Designing a minibinder against a CarD family regulator from Sebaldella

A phenylalanine on an exposed beta strand is the landmark of this site on a CarD family transcriptional regulator from Sebaldella. Around it lie hydrophobic side chains, with lysines at the margins. We made substitutions in an 83-residue minibinder, each time starting from the best design so far. All structures and binding outcomes here were computed, and none was measured.

The target sequence, possibly a single domain of the protein, was: MYKVNDTVLYNTHGVCKIVGISEKDFGGNHTSCYALKPVYRDKSMVFIPVNSNNALSKMHRILSADQIYSLIKALPAEYPVWIQDKDQRKEYYEKVLLGEDREELIILIKTLHVYHQSLLDQGKKMHAADRYFMKEAEKKLHEEFAYVLNIKPDEVIPFITEQIKVDEKDDI

The starting binder was: QSFPKFRIYKDPYSSGDDDDVPLLVMTEEEIISNLVAFAKKLGAKNAEEAIKKLLKDESFKRQWGGLFTVEELRSYLKVLDNQ

Predicted structure:
């Protein structure tokens, strides 16, 4: 159950703030809805019925700063095997973008960047669908990190890089 | 009473079991249009008059109360100052 002023990650709208709970009329039925405002993307308002299991499954609490630091420290060195089938790959992207596992999201981003670099080395271009999902995954991660750490989205990568250096010094 | 038009938006990432209640998404343009229409119904001629009338109106409070700051209302309703 969420409260007014909670900040959530809502998949299609990124980081959102719950600004109120209002009654909306859906086909003659009064339904209580969370009213969400995206923080970074557009100035829309999204109304999510409080009793919609499907919609609520796509709504997740944002991480704490401590959770972000732990996530950066635990980043895996290994990447998953590249999914060759385009349709299976798309289903995986959608699962990761709709889910709450930020480690999977980071792994997806890293996998797509490695793949992109491999194609550039061959003088080839990344498939449009892969490029789209890489950008959406990055946008989702950067919005959450930027919001929680109180930095600009374009400062997220430098922050992660600097934090890795700090963690290496602490690993004695 | 105002009959604002909402766009019912189906989430493109739906899990395949389309749920019983669709999402309602209002663009900024739709928000402004609805607020302006409501304010004009109350006879407001400019943004500041609109803010005062809307914040006192029981129907507005029920439908929209608490969803906007005064600064947001002023920003959205300033189109009335050019009319």
């Amino acid at each position: 159950m969420y409260k007014v002023n909670d900040t959530v990650l809502y998949n299609t709208h990124g980081v959102c703030k719950i600004v109120g709970i209002s009654e909306k009329d859906f086909g003659g039925n009064h339904t209580s809805c969370y009213a969400l405002k995206p923080v970074y993307r557009d100035k829309s308002m999204v109304f999510i019925p409080v009793n919609s299991n499907n919609a609520l499954s796509k709504m997740h609490r944002i991480l704490s700063a401590d959770q972000i630091y732990s996530l950066i420290k635990a980043l895996p060195a290994e990447y998953p095997v590249w999914i060759q089938d385009k349709d299976q790959r798309k289903e995986y992207y959608e699962k990761v973008l709709l889910g709450e596992d930020r480690e999977e999201l980071i792994i997806l981003i890293k996998t797509l960047h490695v793949y992109h670099q491999s194609l550039l080395d061959q003088g080839k271009k990344m498939h449009a669908a892969d490029r789209y999902f890489m950008k959406e995954a990055e946008k989702k991660l950067h919005e959450e990190f930027a919001y929680v750490l109180n930095i600009k989205p374009d400062e997220v990568i430098p922050f992660i890089t600097e934090q890795i250096k700090v963690d290496e010094k602490d690993d004695i | 009473q105002s009959f604002p038009k909402f766009r019912i938006y189906k989430d493109p990432y739906s899990s395949g079991d389309d749920d019983d209640v669709p999402l309602l998404v209002m663009t900024e343009e739709e928000i402004i249009s609805n607020l302006v229409a409501f304010a004009k119904k109350l006879g407001a001629k400019n943004a500041e008059e609109a803010i005062k009338k809307l914040l006192k109106d029981e129907s507005f409070k029920r439908q929209w109360g608490g969803l906007f700051t005064v600064e947001e209302l002023r920003s959205y309703l300033k189109v009335l100052d050019n009319q």

In the starting model, binder Leu24 and Met26 paired through their backbones with target Phe47 and Met45, joining the two proteins strand to strand. Binder Leu67 covered a neighbouring hydrophobic patch, and binder Glu72 formed a salt bridge with target Lys37. Further off, a binder loop carrying Tyr13 rested against target Thr12, Glu94 and Leu98.

The S15T+L67W variant was predicted to bind less strongly than the starting design. Binder position 15 had no steady contact as serine or threonine. Trp67 kept the leucine's contacts with target Val19, Gly20, Ala35, Met45 and Phe47 and added Ser22, but the pose shifted, with binder Ile31 now meeting target Ser44. The indole may have been too bulky for the patch, although it was not tested alone.

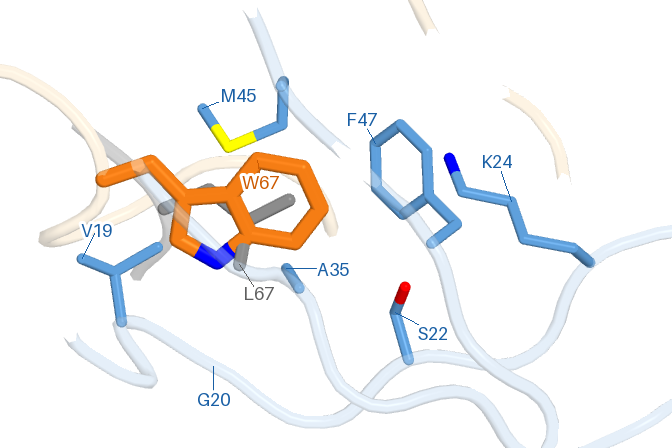
L67W near target Val19, Ala35, Met45 and Phe47, with the old side chain gray, the new one orange and target residues blue. Only one of the repeated predictions is pictured each time, with dashes for its possible hydrogen bonds; only those that persist from model to model count as bonds in the text.

With F6L+D19R, predicted binding deteriorated sharply. Binder Phe6 had made no steady target contact, while Asp19, in a loop, had lain against target Asn54. The variant could not be placed with confidence. Either the charge reversal or a disturbance of the binder's own fold could have been responsible.

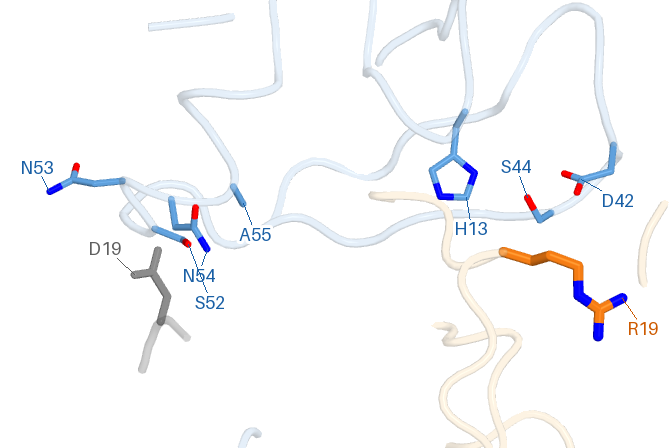
D19R laid onto the earlier pose, near target Ser52, Asn53 and Asn54.

Our model suggested that Y13F+P22L left recognition of the target about the same. Without its hydroxyl, binder residue 13 kept its contacts and also reached target Leu97, Tyr132 and Phe133. Binder Leu22 settled against target Phe26, which the proline had only grazed. The added hydrophobic contact brought no clear gain, and neither substitution was kept.

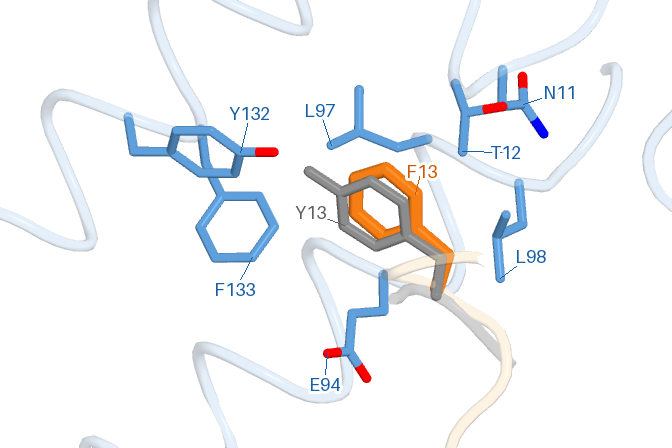
Y13F among target Thr12, Glu94, Leu97, Leu98, Tyr132 and Phe133.

Introducing E28W gave no real shift in predicted binding. Glu28, in the binder's first helix, had touched target Lys43, and the tryptophan spread onto Lys37 and Met45 as well. Contacts with target Asn54 and Ile48 appeared elsewhere, but binder Leu67 lost Met45, Phe47 and its hydrogen bond to Lys37. The gains and losses may have cancelled.

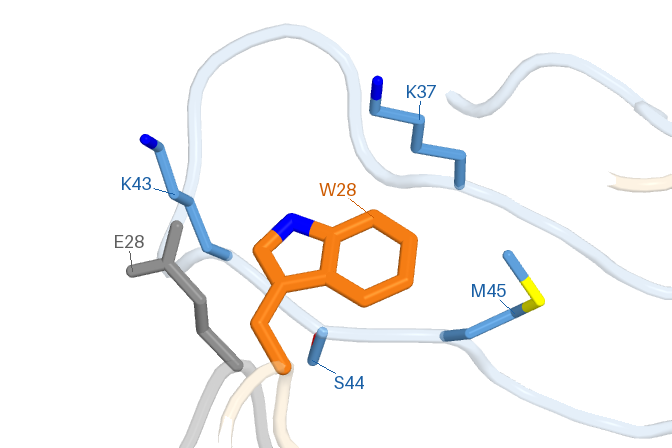
E28W beside target Lys37, Lys43 and Met45.

For Y13Q+L24K, the calculation gave far weaker binding than for the best design so far, still the starting one. Binder Tyr13 had lain against target Leu98 and its neighbours, and binder Leu24 against target Phe26 and Phe47. With both replaced by polar residues, no reliable pose emerged. Lost hydrophobic packing was a plausible cause, but this pair could not show which position mattered.

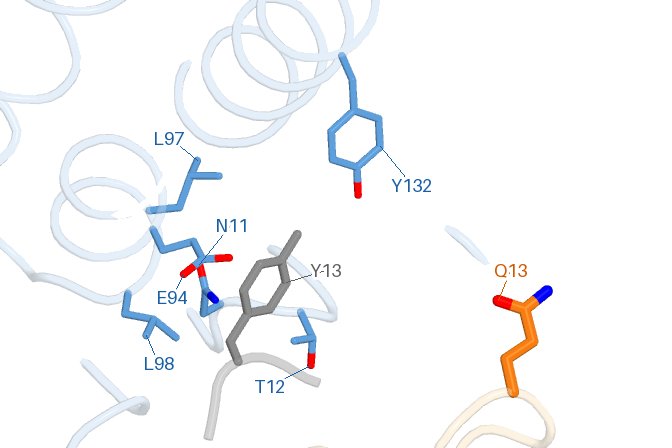
Y13Q laid onto the earlier pose, near target Thr12, Glu94 and Leu98.

Predicted binding held roughly steady with S14W+L24W. Binder Trp14 leaned on target Lys58, which the serine had hardly reached. Trp24 preserved the backbone hydrogen bond and the packing on both target phenylalanines, and added Cys33. A few peripheral contacts formed, while binder Met26 lost target Phe47. Position 24 apparently had room for a large aromatic residue, but the pair was not carried forward.

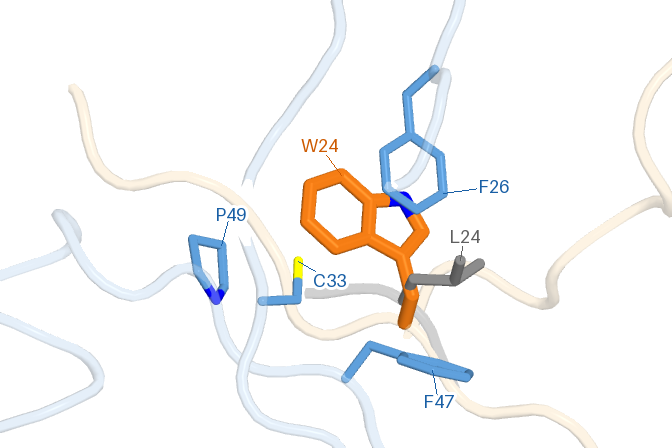
L24W against target Phe26, Cys33 and Phe47.

The model indicated that Y13K severely hindered recognition. The binder's tyrosine ring had rested on target Thr12, Glu94 and Leu98, and with lysine there the complex had no dependable arrangement. A lysine might have been expected to pair with Glu94, so the result suggested that the ring was worth more than a complementary charge.

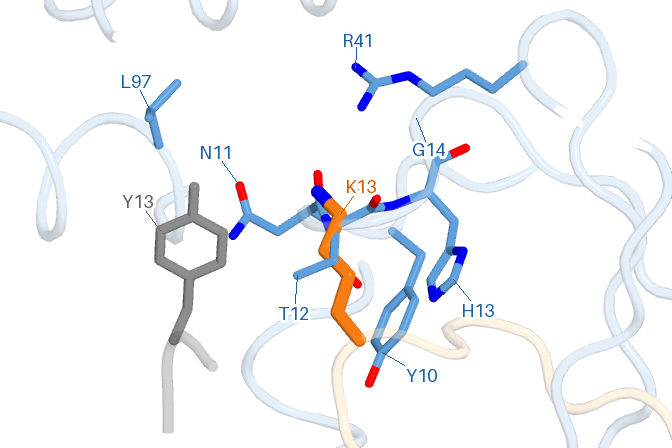
Y13K laid onto the earlier pose, near target Thr12, His13 and Arg41.

Putting in L67R+E72T brought a steep decline in predicted binding. No confident pose remained. Arginine put a charge on the binder residue that had covered the hydrophobic patch around target Ala35 and Phe47, and threonine removed the acid that had paired with target Lys37. Both were chemically unpromising, and their effects could not be separated.

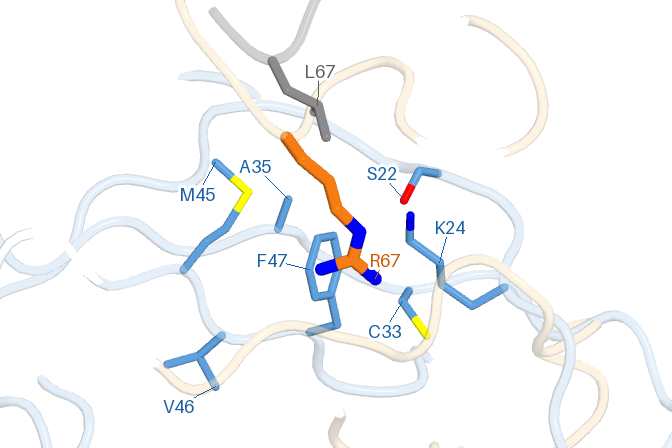
L67R laid onto the earlier pose, near target Ala35, Met45 and Phe47.

Assessed alone, Y13Q was predicted to bind far less strongly than the best design so far. Again no pose could be trusted, so this substitution was sufficient to explain the earlier Y13Q+L24K result. Neutral glutamine fared like charged lysine, whereas phenylalanine had been tolerated, which pointed to the ring as the useful part of binder Tyr13.

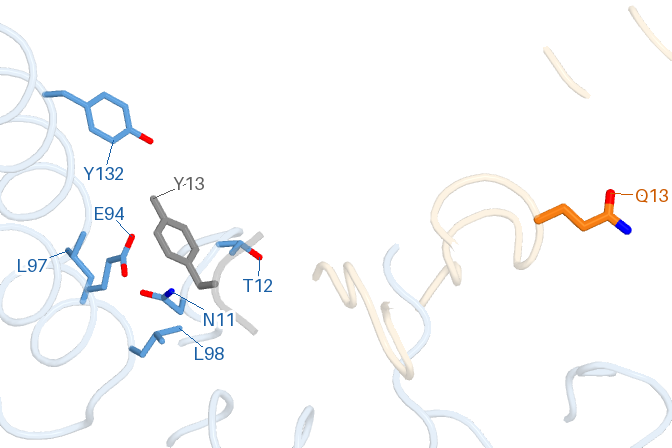
Y13Q laid onto the earlier pose, beside target Thr12, Glu94, Leu97 and Leu98.

With E28G, computed binding deteriorated. The binder glutamate's packing against target Lys43 gave way to a backbone hydrogen bond with the same residue. That bond may have been poor compensation for having no side chain, and glycine can also loosen a helix.

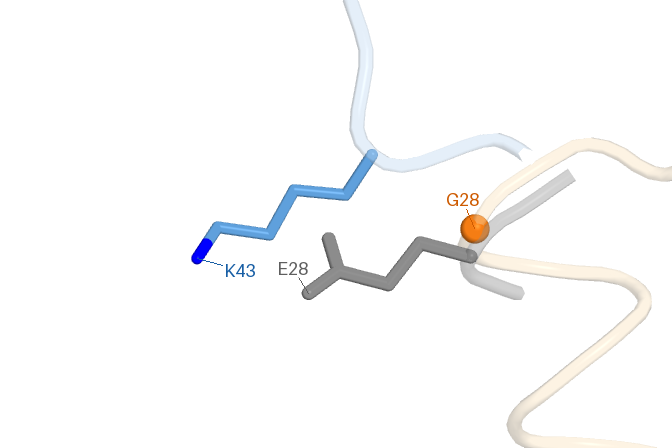
E28G next to target Lys43.

Our model suggested that L24N greatly impaired recognition. Binder Leu24 had both paired with the backbone of target Phe47 and packed against the Phe26 and Phe47 rings, and the asparagine variant found no convincing pose. Asparagine is close to leucine in size but is polar and a poor strand former. Since tryptophan had been accepted, the position seemed to need hydrophobicity more than a particular shape.

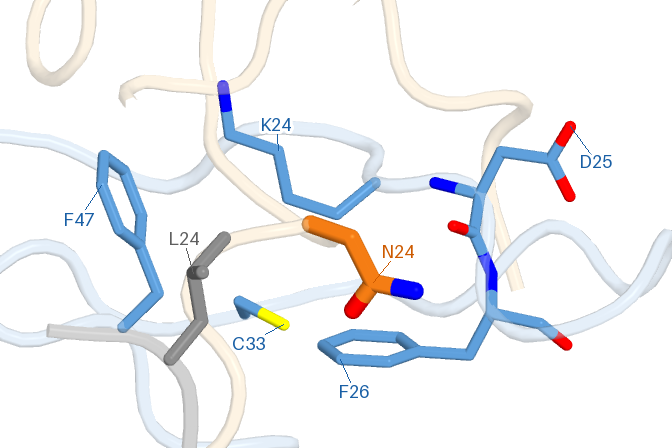
L24N laid onto the earlier pose, near target Phe26, Cys33 and Phe47.

Introducing D19N produced essentially no change in predicted binding. Binder residue 19 let go of target Asn54, while the backbone-mediated hydrogen bond between binder Tyr13 and target Lys58 was new. Neither the aspartate's charge nor its contact appeared essential, and we stayed with the starting design.

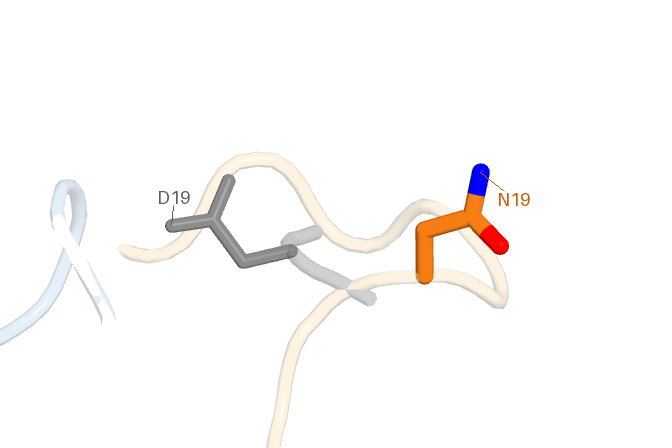
D19N with the old binder laid onto the new pose, and no target residue close enough to draw.

The S15A+M26F variant was expected to bind far less strongly than the best design so far. It gave no reliable pose. Binder Ser15 had no steady target contact, whereas Met26 sat in the paired strand, bonded to the backbone of target Met45 and packed against Phe47. A rigid ring may not have fitted where the flexible methionine did, though S15A could not be excluded.

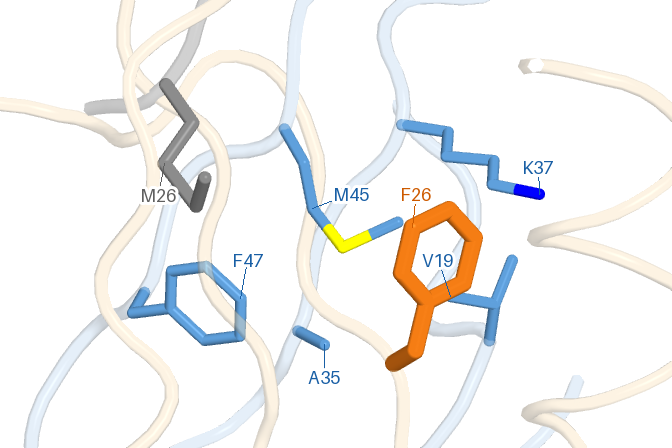
M26F laid onto the earlier pose, near target Lys37, Met45 and Phe47.

With Y13F+F68Y, predicted binding improved. Binder Phe13 lay against target Glu94, Leu97 and Leu98, leaving Thr12. Binder Tyr68 kept the phenylalanine's contact with target Met45 and extended to Lys37, while binder Trp64 came onto target Phe47. Tyrosine suits a border between nonpolar and charged surface, and Y13F had made little difference in its earlier pairing, so F68Y was a plausible but unproven source of the gain. Both were carried forward in the new best design so far.

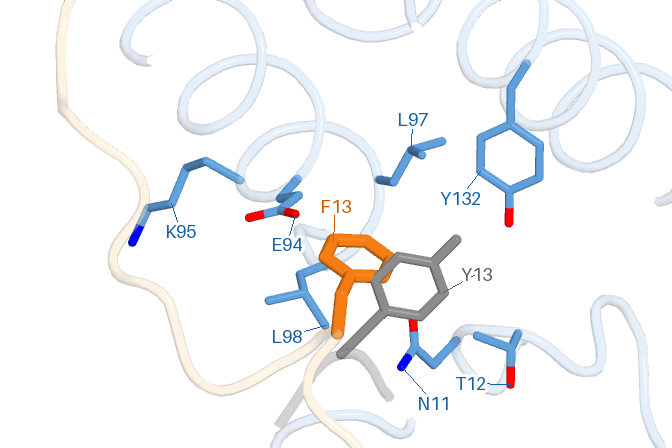
Y13F against target Glu94, Leu97 and Leu98.

On that background, the model indicated that E28Y strongly hindered recognition. Binder Tyr28 still touched target Lys43, but binder Val25 lost target His13, and binder Arg62 lost its packing and backbone hydrogen bond with target Glu23. Bulk or loss of charge alone was an unlikely explanation, because tryptophan had been tolerated in the starting design. The local contacts did not account for the size of the drop.

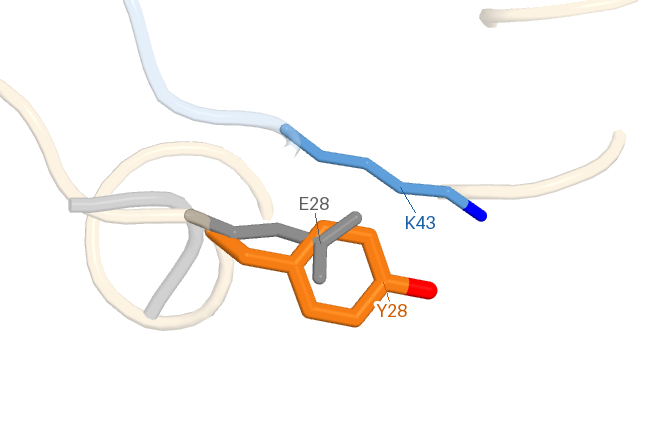
E28Y next to target Lys43.

Introducing D11E+V21D gave an improvement in predicted binding. Binder Asp11 had by now lost its original salt bridge to target Lys58, and glutamate made no steady contact either. Binder Val21 had likewise been unengaged, but Asp21 hydrogen-bonded to target Asn54 and the backbone of Ala55. A short carboxylate suits such hydrogen-bond donors, making V21D the likelier contributor, although the pose also shifted and the two were not separated. This became the best design so far.

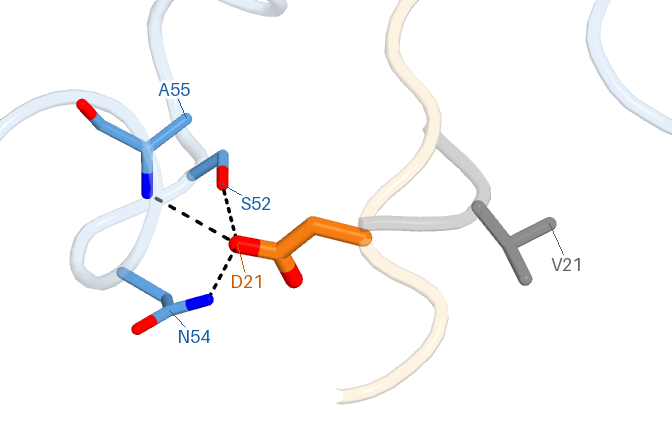
V21D beside target Ser52, Asn54 and Ala55.

The L23V variant was predicted to bind more strongly than that design. Binder Leu23, just ahead of the paired strand, had touched target Val46, and the valine met Ile48 instead as the pose shifted again. Being smaller and beta-branched, valine may have favored an extended backbone and seated more easily along the target strand. This substitution, tested alone, was kept.

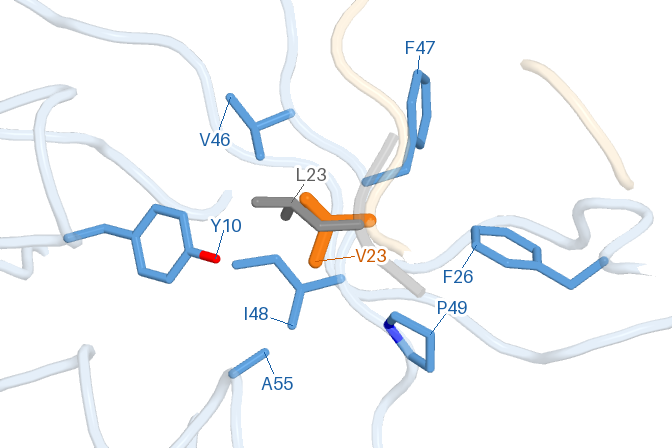
L23V near target Val46, Phe47 and Ile48.

With D18A, computed binding stayed about level with the best design so far. This binder loop position made no steady target contact before or after, consistent with its charge mattering little. The alanine was not retained.

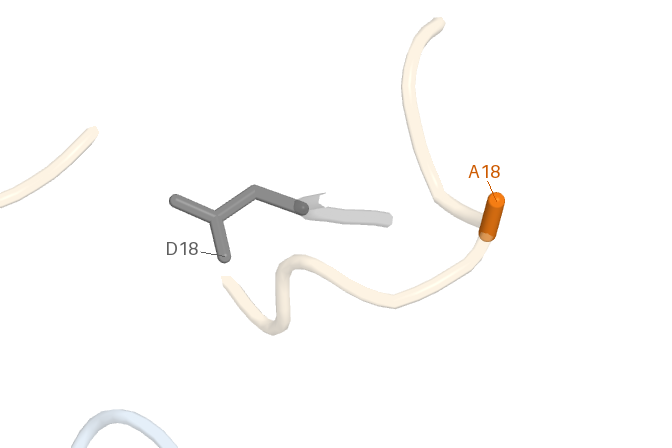
D18A with the old binder laid onto the new pose, and no target residue near enough to show.

The best design overall carried D11E+Y13F+V21D+L23V+F68Y. It was predicted to bind far better than the start, with a confidently modelled interface.

Its sequence was: QSFPKFRIYKEPFSSGDDDDDPVLVMTEEEIISNLVAFAKKLGAKNAEEAIKKLLKDESFKRQWGGLYTVEELRSYLKVLDNQ

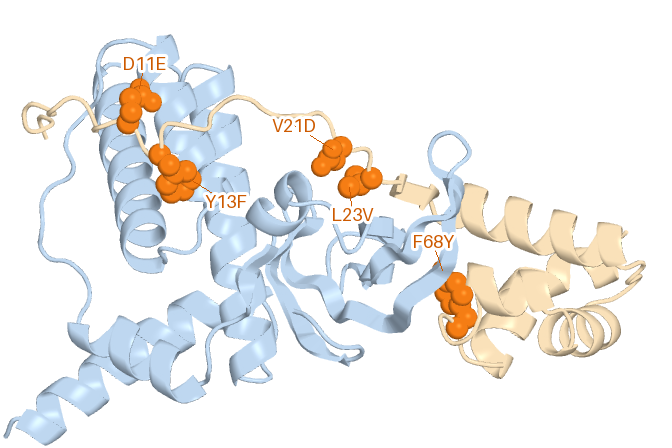
The final complex, with the target pale blue, the binder pale orange and the side chains that differ from the start as orange spheres.

The predictions favored a binder that paired with the target strand at Met45 and Phe47 and covered the surrounding nonpolar surface. That meant a hydrophobic residue at binder position 24 against target Phe26 and Phe47, methionine at 26, and a compact valine at 23 against target Ile48. On the adjoining patch, the preferred design had Leu67 over target Val19, Ala35 and Phe47, with Trp64 and Tyr68 alongside. Polar groups belonged at the rim: binder Glu72 paired with target Lys37, binder Arg62 with target Glu23, and binder Asp21 with target Ser52, its partner in the final pose.

The predictions also favored an aromatic ring at binder position 13, although Phe13 had no steady target contact in the final model and its role there was uncertain. They argued against lysine or glutamine at 13, asparagine at 24, and glycine or tyrosine at 28. Phenylalanine at 26 and tryptophan or arginine at 67 were suspect too, on the weaker evidence of paired substitutions. Extra contacts from larger side chains did not reliably improve predicted binding, and the gains came with modest changes around a preserved hydrophobic core.